Engineer: Which surface does this nanobody cover on CD209 antigen-like protein E?

The target is MSHVRRQQGWVLFQNRFYYISSDTKSWHDSKADCVQKGADLVIINSKEEQVSLRNFLRKFKKRVWIGLTDKETEGVWKWVDGTQLSISFWIPGEPNNFEGKDEDCGEIRYYDQEDSWNDAPCDMQINWICEQAP

The starting binder is QVQLVESGGRLVQTGGSLRLSCAASGDTSGRIISGWFRQAPGKEREFVAAIFWDDGDSYYADSVAGRFTISRDNAKNTVALQMNSLKPEDTAIYYCAALVEDSSGRFFNYWGQGTQVTVSS

Folding the sequences together gives this model.
């Protein structure tokens, strides 16, 4: 069972260390905070990881940035490690094809559902999750 | 730098008990969380238990809750895992792990080499 301390924010589950913010930031500032800590925004590579993080977020009850963005090429989603998105857990109808100048970033918002990702303007300030590099 | 060394793994019978220990050396002044993970043959490494160094608050994987107890001894710089009511499915290599913050605010994780626990039926 995952357990998050408000003061420290770090938790161990699965086979990794995760930092769960108590504060909110834009996607870019959240990524910078993870990098300053020696980590990066979380990458979700499997259904098992998605289910575990989503189950934690149902208890945490906050939407969070993940390490996913289409900033390099609009409509082409990549993880913060440069790999292109393959397995995905978007809520049905997302990502939407809205015509705006702001880059979009990925979040877990609909944590009551397994397919829980939403795209949101990267300047929105929400909580975030870092993971330690393997 | 931090080094972690596990000890206490051995063969035990189903229903038995075993205590693992993890000794830490090096600069542990920034240690935040210590924990235990395990890896059974052919399976991914999985979380077992964790403990926060400041107040001793702890938590467990559902599969071991009520049977295992993690504890720490600040004076001896050790973390222990007391394992009771052991089952064959607890057979695994058990790894000690720690998350440590350095003086620049960066976090590092450290892992031991592992200790084998075998629970016979």
């Amino acid at each position: 069972m995952s357990h998050v301390r408000r003061q420290q924010g770090w938790v161990l589950f699965q086979n990794r260390f995760y930092y769960i913010s108590s504060d909110t930031k834009s996607w870019h500032d959240s990524k910078a905070d993870c990098v300053q800590k020696g980590a990066d925004l979380v990458i979700i590579n499997s259904k098992e990881e998605q289910v575990s993080l989503r189950n934690f977020l149902r208890k945490f009850k906050k939407r969070v940035w993940i390490g996913l963005t289409d900033k390099e090429t609009e409509g082409v989603w990549k993880w913060v490690d440069g790999t292109q998105l393959s397995i995905s857990f978007w809520i049905p109808g997302e990502p939407n094809n809205f015509e705006g100048k702001d880059e979009d970033c990925g979040e877990i918002r609909y944590y009551d559902q397994e397919d829980s990702w939403n795209d949101a303007p990267c300047d929105m300030q929400i909580n975030w999750i870092c993971e330690q590099a393997p | 730098q931090v080094q972690l060394v596990e000890s206490g793994g051995r063969l035990v019978q189903t229903g038995g008990s075993l205590r693992l220990s993890c000794a830490a050396s090096g600069d542990t002044s920034g240690r935040i969380i210590s924990g235990w993970f395990r890896q059974a043959p052919g399976k991914e490494r999985e979380f077992v238990a964790a403990i926060f160094w400041d107040d001793g608050d702890s938590y467990y994987a559902d599969s071991v809750a009520g049977r295992f107890t993690i504890s720490r001894d600040n004076a001896k710089n050790t973390v222990a895992l007391q394992m009771n009511s052991l089952k064959p499915e607890d057979t695994a290599i058990y790894y000690c792990a720690a998350l440590v913050e350095d003086s620049s605010g960066r976090f590092f994780n450290y892992w031991g080499q592992g200790t084998q626990v075998t629970v016979s039926s």

Analyst: It covers the N-terminal stretch and neighboring strands, around target Trp10, Leu12, Phe17 and Gln132. Numbering is sequential along each chain, not by an antibody scheme. All structures and binding changes here are computed, not measured.

Engineer: Binder Leu99, in CDR3, rests against target Trp10, Phe17 and Gln132. Is binding diminished in the L99R design?

Analyst: Yes, the predicted loss is large. No reliable complex emerges, probably because a long, charged side chain suits this aromatic patch poorly.

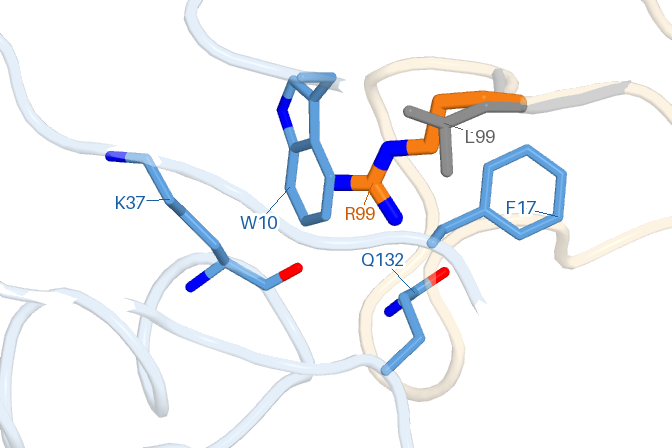
L99R, overlaid on the earlier pose, near target Trp10, Phe17, Lys37 and Gln132, with the old side chain gray, the new orange and target residues blue. In every panel, a dashed line is a polar contact in that particular model; a bond that most other predictions lack is treated as absent in the text.

Engineer: Binder Phe108, in CDR3, only grazes target Gln132. Does F108Y strengthen binding?

Analyst: Yes, it strengthens predicted binding, making this the best design so far. Tyrosine still only grazes Gln132, so local contacts don't explain the gain. Elsewhere, binder Phe52 gains contact with target Arg6, while binder Asp54 loses its salt bridge to target Arg5.

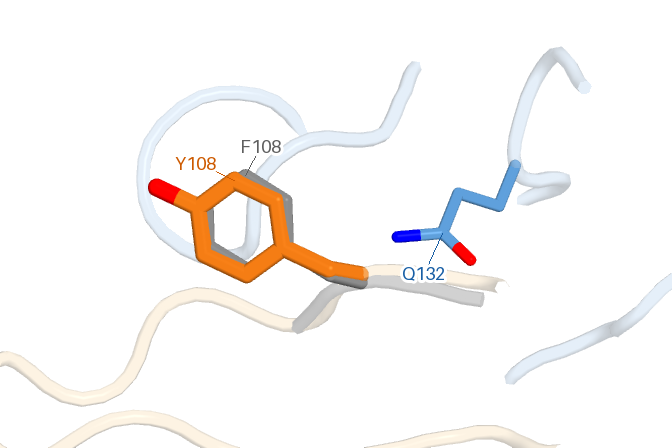
F108Y beside target Gln132.

Engineer: Keeping Tyr108, take binder Ile33 in CDR1, which touches target Trp10, Val11 and Leu12. Should I expect I33V to leave binding intact, or change it?

Analyst: Expect a change, much for the worse. The model finds no dependable placement. Valine is just one carbon shorter, suggesting that this hydrophobic contact needs isoleucine's full reach.

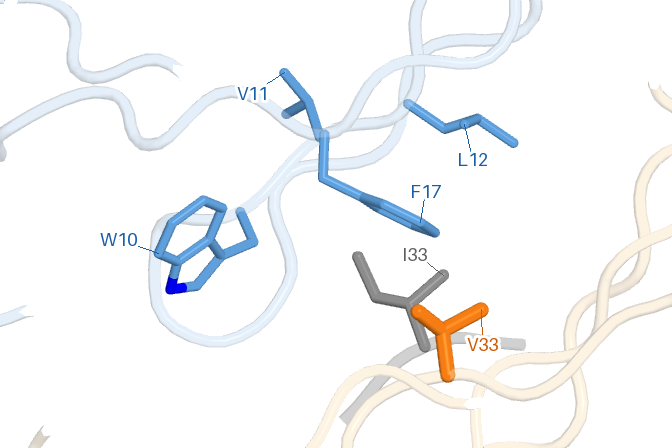
I33V with target Trp10, Val11, Leu12 and Phe17.

Engineer: Binder Gly105, in CDR3, brushes target Gln36 and Lys37. What's the effect of G105Y?

Analyst: Negative, and strongly so in the prediction. The binding mode becomes uncertain. The loop may depend on glycine's small size or backbone flexibility.

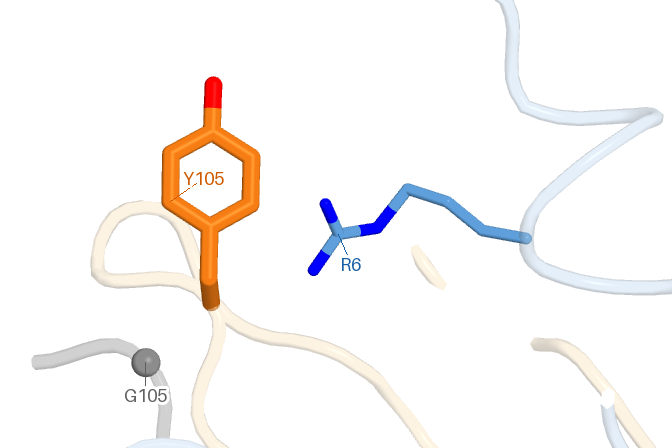
G105Y with target Arg6.

Engineer: Binder Phe52, in CDR2, lies against target Arg6. Is binding diminished with F52L?

Analyst: Yes, predicted binding is greatly diminished. Leucine touches target Arg5 and Gln7 instead, and binder Asp54 and Asp55 lose their salt bridges to target Arg6. A flat ring probably helps hold that arginine in place.

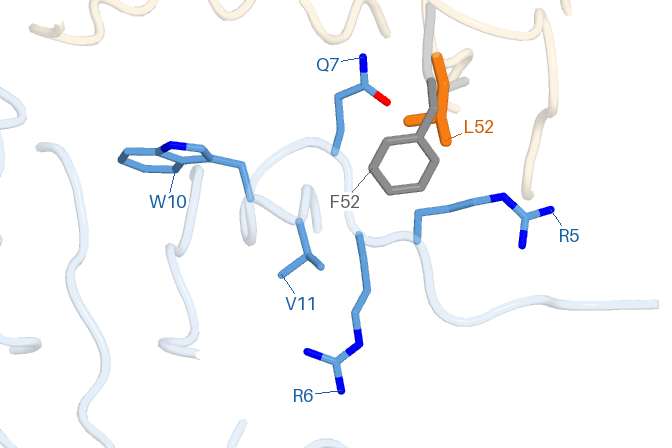
F52L among target Arg5, Arg6, Gln7, Trp10 and Val11.

Engineer: Does F52Y, replacing that same ring against target Arg6, strengthen binding?

Analyst: Yes, modelled binding is stronger, and this becomes the best design so far. Tyrosine keeps the Arg6 contact and adds a hydrogen bond to the backbone of target Trp10. That anchor likely helps, though contacts also shift elsewhere.

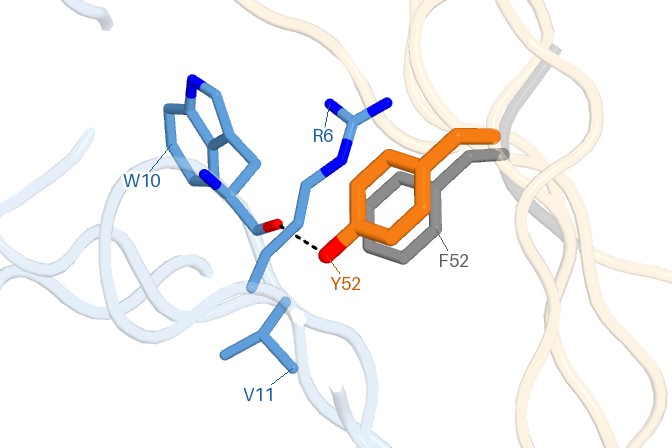
F52Y with target Arg6, Trp10 and Val11.

Engineer: With Tyr52 and Tyr108 in place, binder Leu99 contacts target Trp10 and Phe17. Should I expect L99F to preserve binding, or change it?

Analyst: Expect a change, sharply for the worse. Phenylalanine keeps Phe17 but loses Trp10, and binder Phe37 comes away from target Leu12. Being hydrophobic seems insufficient here, and the ring may be the wrong shape.

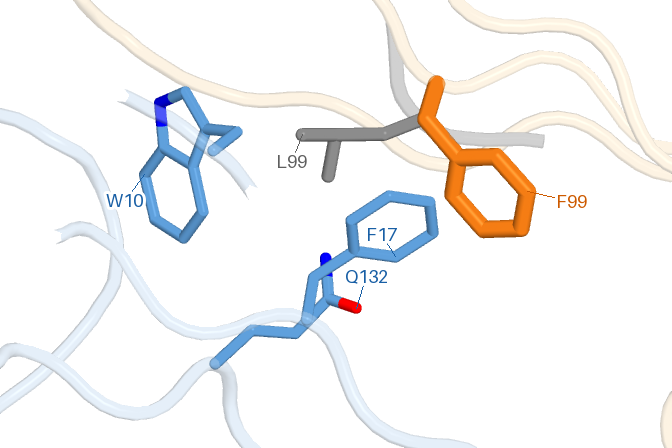
L99F with target Trp10, Phe17 and Gln132.

Engineer: Binder Tyr52 leans on target Arg6 and hydrogen-bonds to the target's Trp10 backbone. What's the effect of Y52I?

Analyst: Negative, by a wide computed margin. No trustworthy pose results. Isoleucine has neither ring nor hydroxyl, and like leucine it presumably supports the arginine poorly.

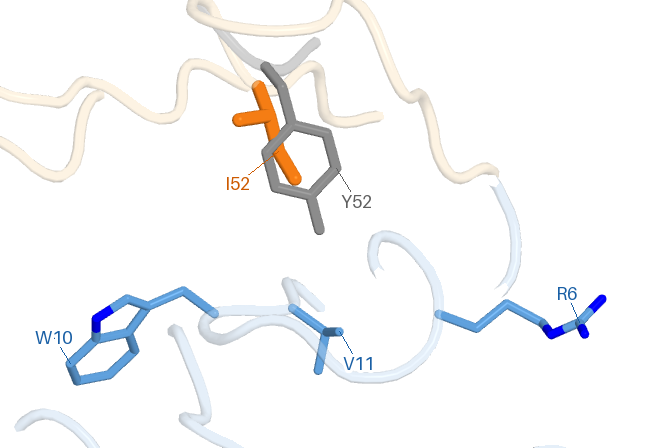
Y52I with target Arg6, Trp10 and Val11.

Engineer: Binder Phe107, in CDR3, sits against target Trp10 and Lys37, and its backbone hydrogen-bonds to target Lys37 and Gln132. Is binding diminished in the F107W design?

Analyst: No, predicted binding is enhanced, giving a new best design so far. Tryptophan keeps all those contacts and gains no new partner. Its broader ring may cover Trp10 and the lysine's aliphatic stem more fully.

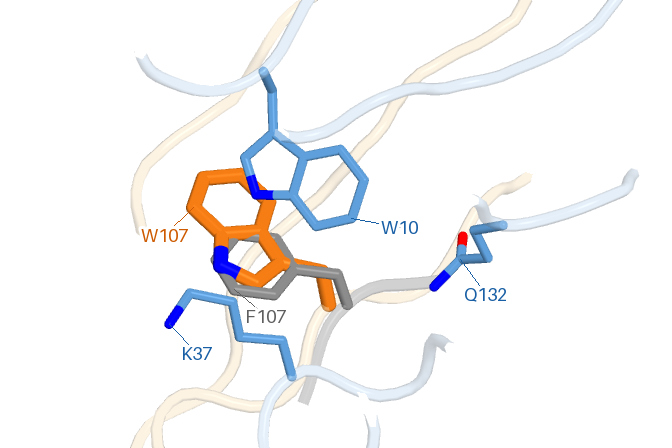
F107W with target Trp10, Lys37 and Gln132.

Engineer: Carrying Trp107 forward too, binder Gly105 still skims target Gln36 and Lys37. Does G105F strengthen binding?

Analyst: No, predicted binding gets weaker. The ring hardly reaches Lys37, while binder Asn109 loses its backbone hydrogen bond to target Gln132. As with tyrosine, bulk here seems to disturb the loop for little return.

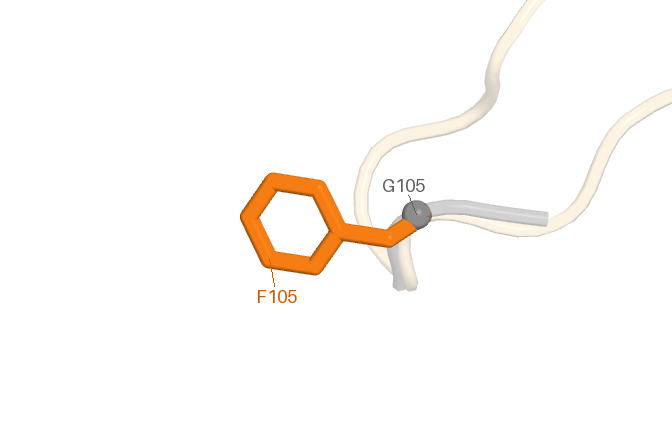
G105F, with no target residue close enough to be drawn.

Engineer: Binder Tyr59, in CDR2, touches target Met1, Val4 and Val11 and hydrogen-bonds to the target's Leu12 backbone. Should I expect Y59F to leave binding intact, or change it?

Analyst: Expect a large change for the worse. Phenylalanine contacts Leu12, but the hydrogen bond and the other contacts are gone. Only the hydroxyl was removed, so it probably fixes the ring's position.

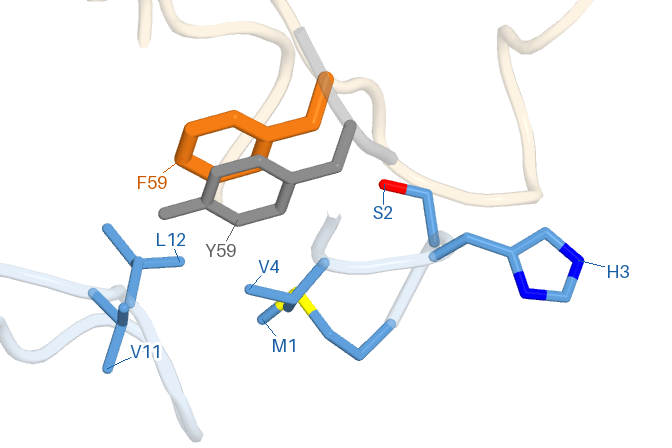
Y59F with target Met1, Val4, Val11 and Leu12.

Engineer: Binder Arg106, in CDR3, hydrogen-bonds to the backbone of target Val35 and rests on target Gly38. What's the effect of R106E?

Analyst: Negative, with a steep predicted drop. Glutamate merely brushes target Gln36 and Lys37. It is shorter and cannot donate a hydrogen bond to a backbone carbonyl, which probably costs the loop an anchor.

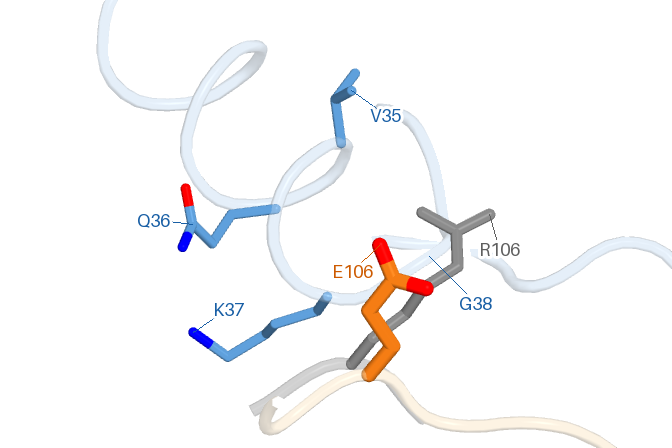
R106E with target Val35, Gln36, Lys37 and Gly38.

Engineer: Back at binder Tyr59, with its bond to target Leu12 and its hydrophobic contacts, is binding diminished by Y59K?

Analyst: Yes, heavily, according to the prediction. The complex has no convincing arrangement. Lysine can donate a hydrogen bond, but likely cannot replace a rigid ring holding a hydroxyl among nonpolar neighbors.

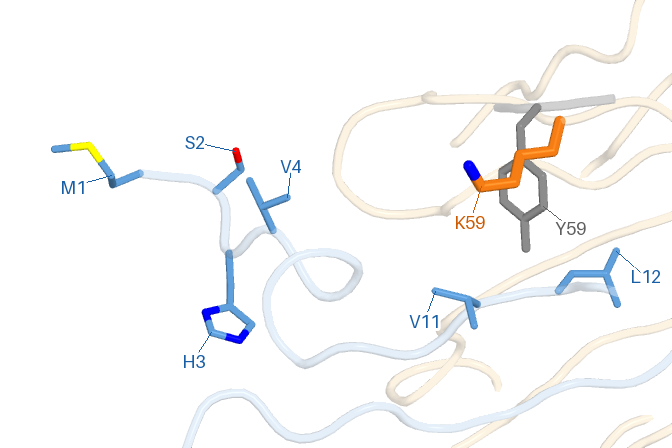
Y59K with target Met1, Val4, Val11 and Leu12.

Engineer: Binder Tyr52 engages target Arg6 and the target's Trp10 backbone. Does Y52D strengthen binding?

Analyst: No, computed binding gets far weaker. Aspartate forms a salt bridge with Arg6, but the Trp10 bond disappears and binder Asp54 and Asp55 lose their own bridges to that arginine. An extra charge apparently cannot substitute for the ring.

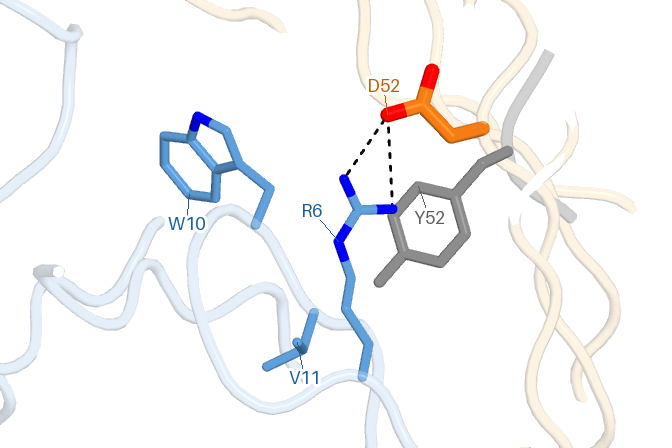
Y52D with target Arg6, Trp10 and Val11.

Engineer: Binder Arg106 holds the target at Val35 and Gly38. Should I expect R106P to preserve binding, or change it?

Analyst: Expect it to become much worse. Proline only skims target Gln36, Lys37 and Gly38, and binder Asn109 loses its backbone bond to target Gln132. Like glutamate, it cannot supply the Val35 hydrogen bond, and it may also strain the loop.

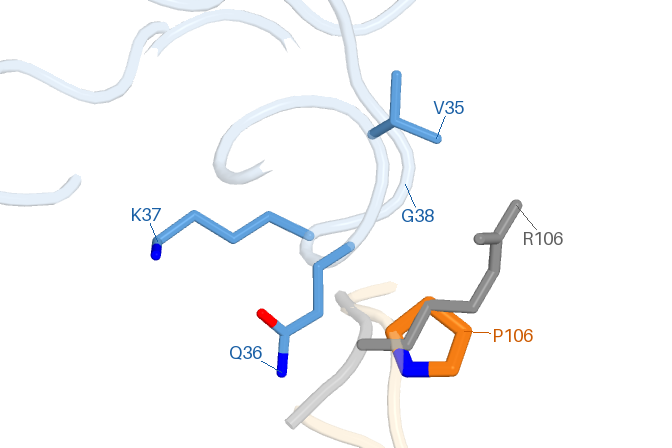
R106P with target Val35, Gln36, Lys37 and Gly38.

Engineer: Binder Leu99 nestles against target Trp10 and Phe17. What's the effect of L99Y?

Analyst: Negative, and the modelled loss is large. Tyrosine touches target Phe17 and Gln132 but not Trp10, and binder Ile33 loses target Leu12. Together with arginine and phenylalanine, this suggests that the site suits nothing bulkier than leucine.

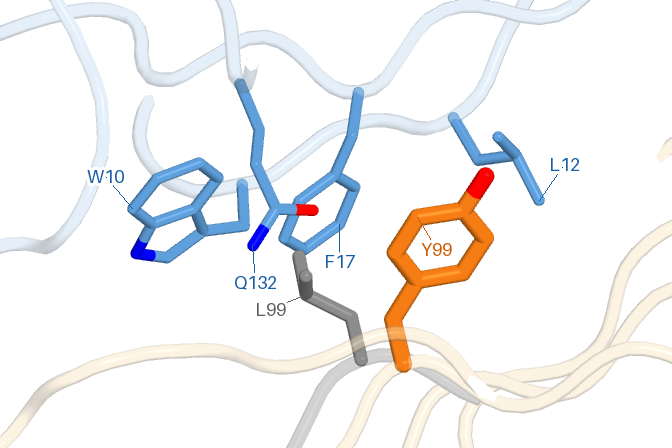
L99Y with target Trp10, Leu12, Phe17 and Gln132.

Engineer: Which design comes out best overall?

Analyst: The one combining F108Y, F52Y and F107W. It is predicted to bind far better than the starting design, with a confidently modelled interface.

Its sequence is QVQLVESGGRLVQTGGSLRLSCAASGDTSGRIISGWFRQAPGKEREFVAAIYWDDGDSYYADSVAGRFTISRDNAKNTVALQMNSLKPEDTAIYYCAALVEDSSGRWYNYWGQGTQVTVSS

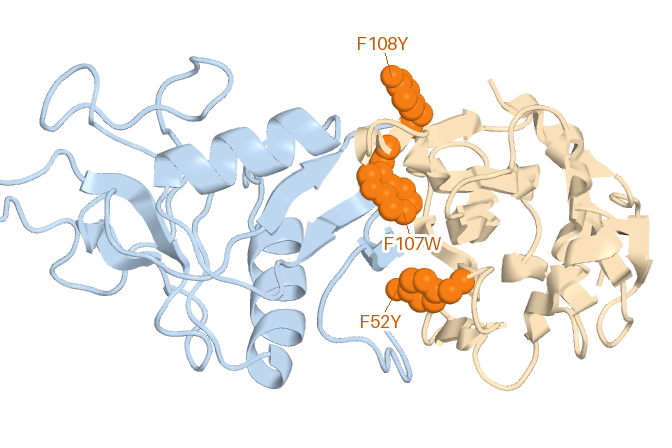
The whole final complex, with the target pale blue, the binder pale orange and side chains that differ from the start as orange spheres.

Engineer: So what does this target want from a binder?

Analyst: The predictions favor a closely fitted hydrophobic center, with binder Ile33 and Leu99, supported by framework Phe37 and Phe47, covering target Trp10, Leu12 and Phe17. Around it, they favor hydrogen bonds to the target's backbone: binder Tyr52 to target Trp10, binder Tyr59 to target Leu12, and binder Arg106 to target Val35.

Target arginines pair with binder Asp54, Asp55 and Asp57, but position 52 needs an aromatic ring. Tryptophan is preferred at binder position 107, against target Trp10 and Lys37, and tyrosine at 108, for unclear reasons.

The predictions argue against shortening binder Ile33, enlarging Leu99, putting a ring at Gly105, removing the ring at 52 or the hydroxyl at 59, and giving up the hydrogen-bonding side chain of Arg106.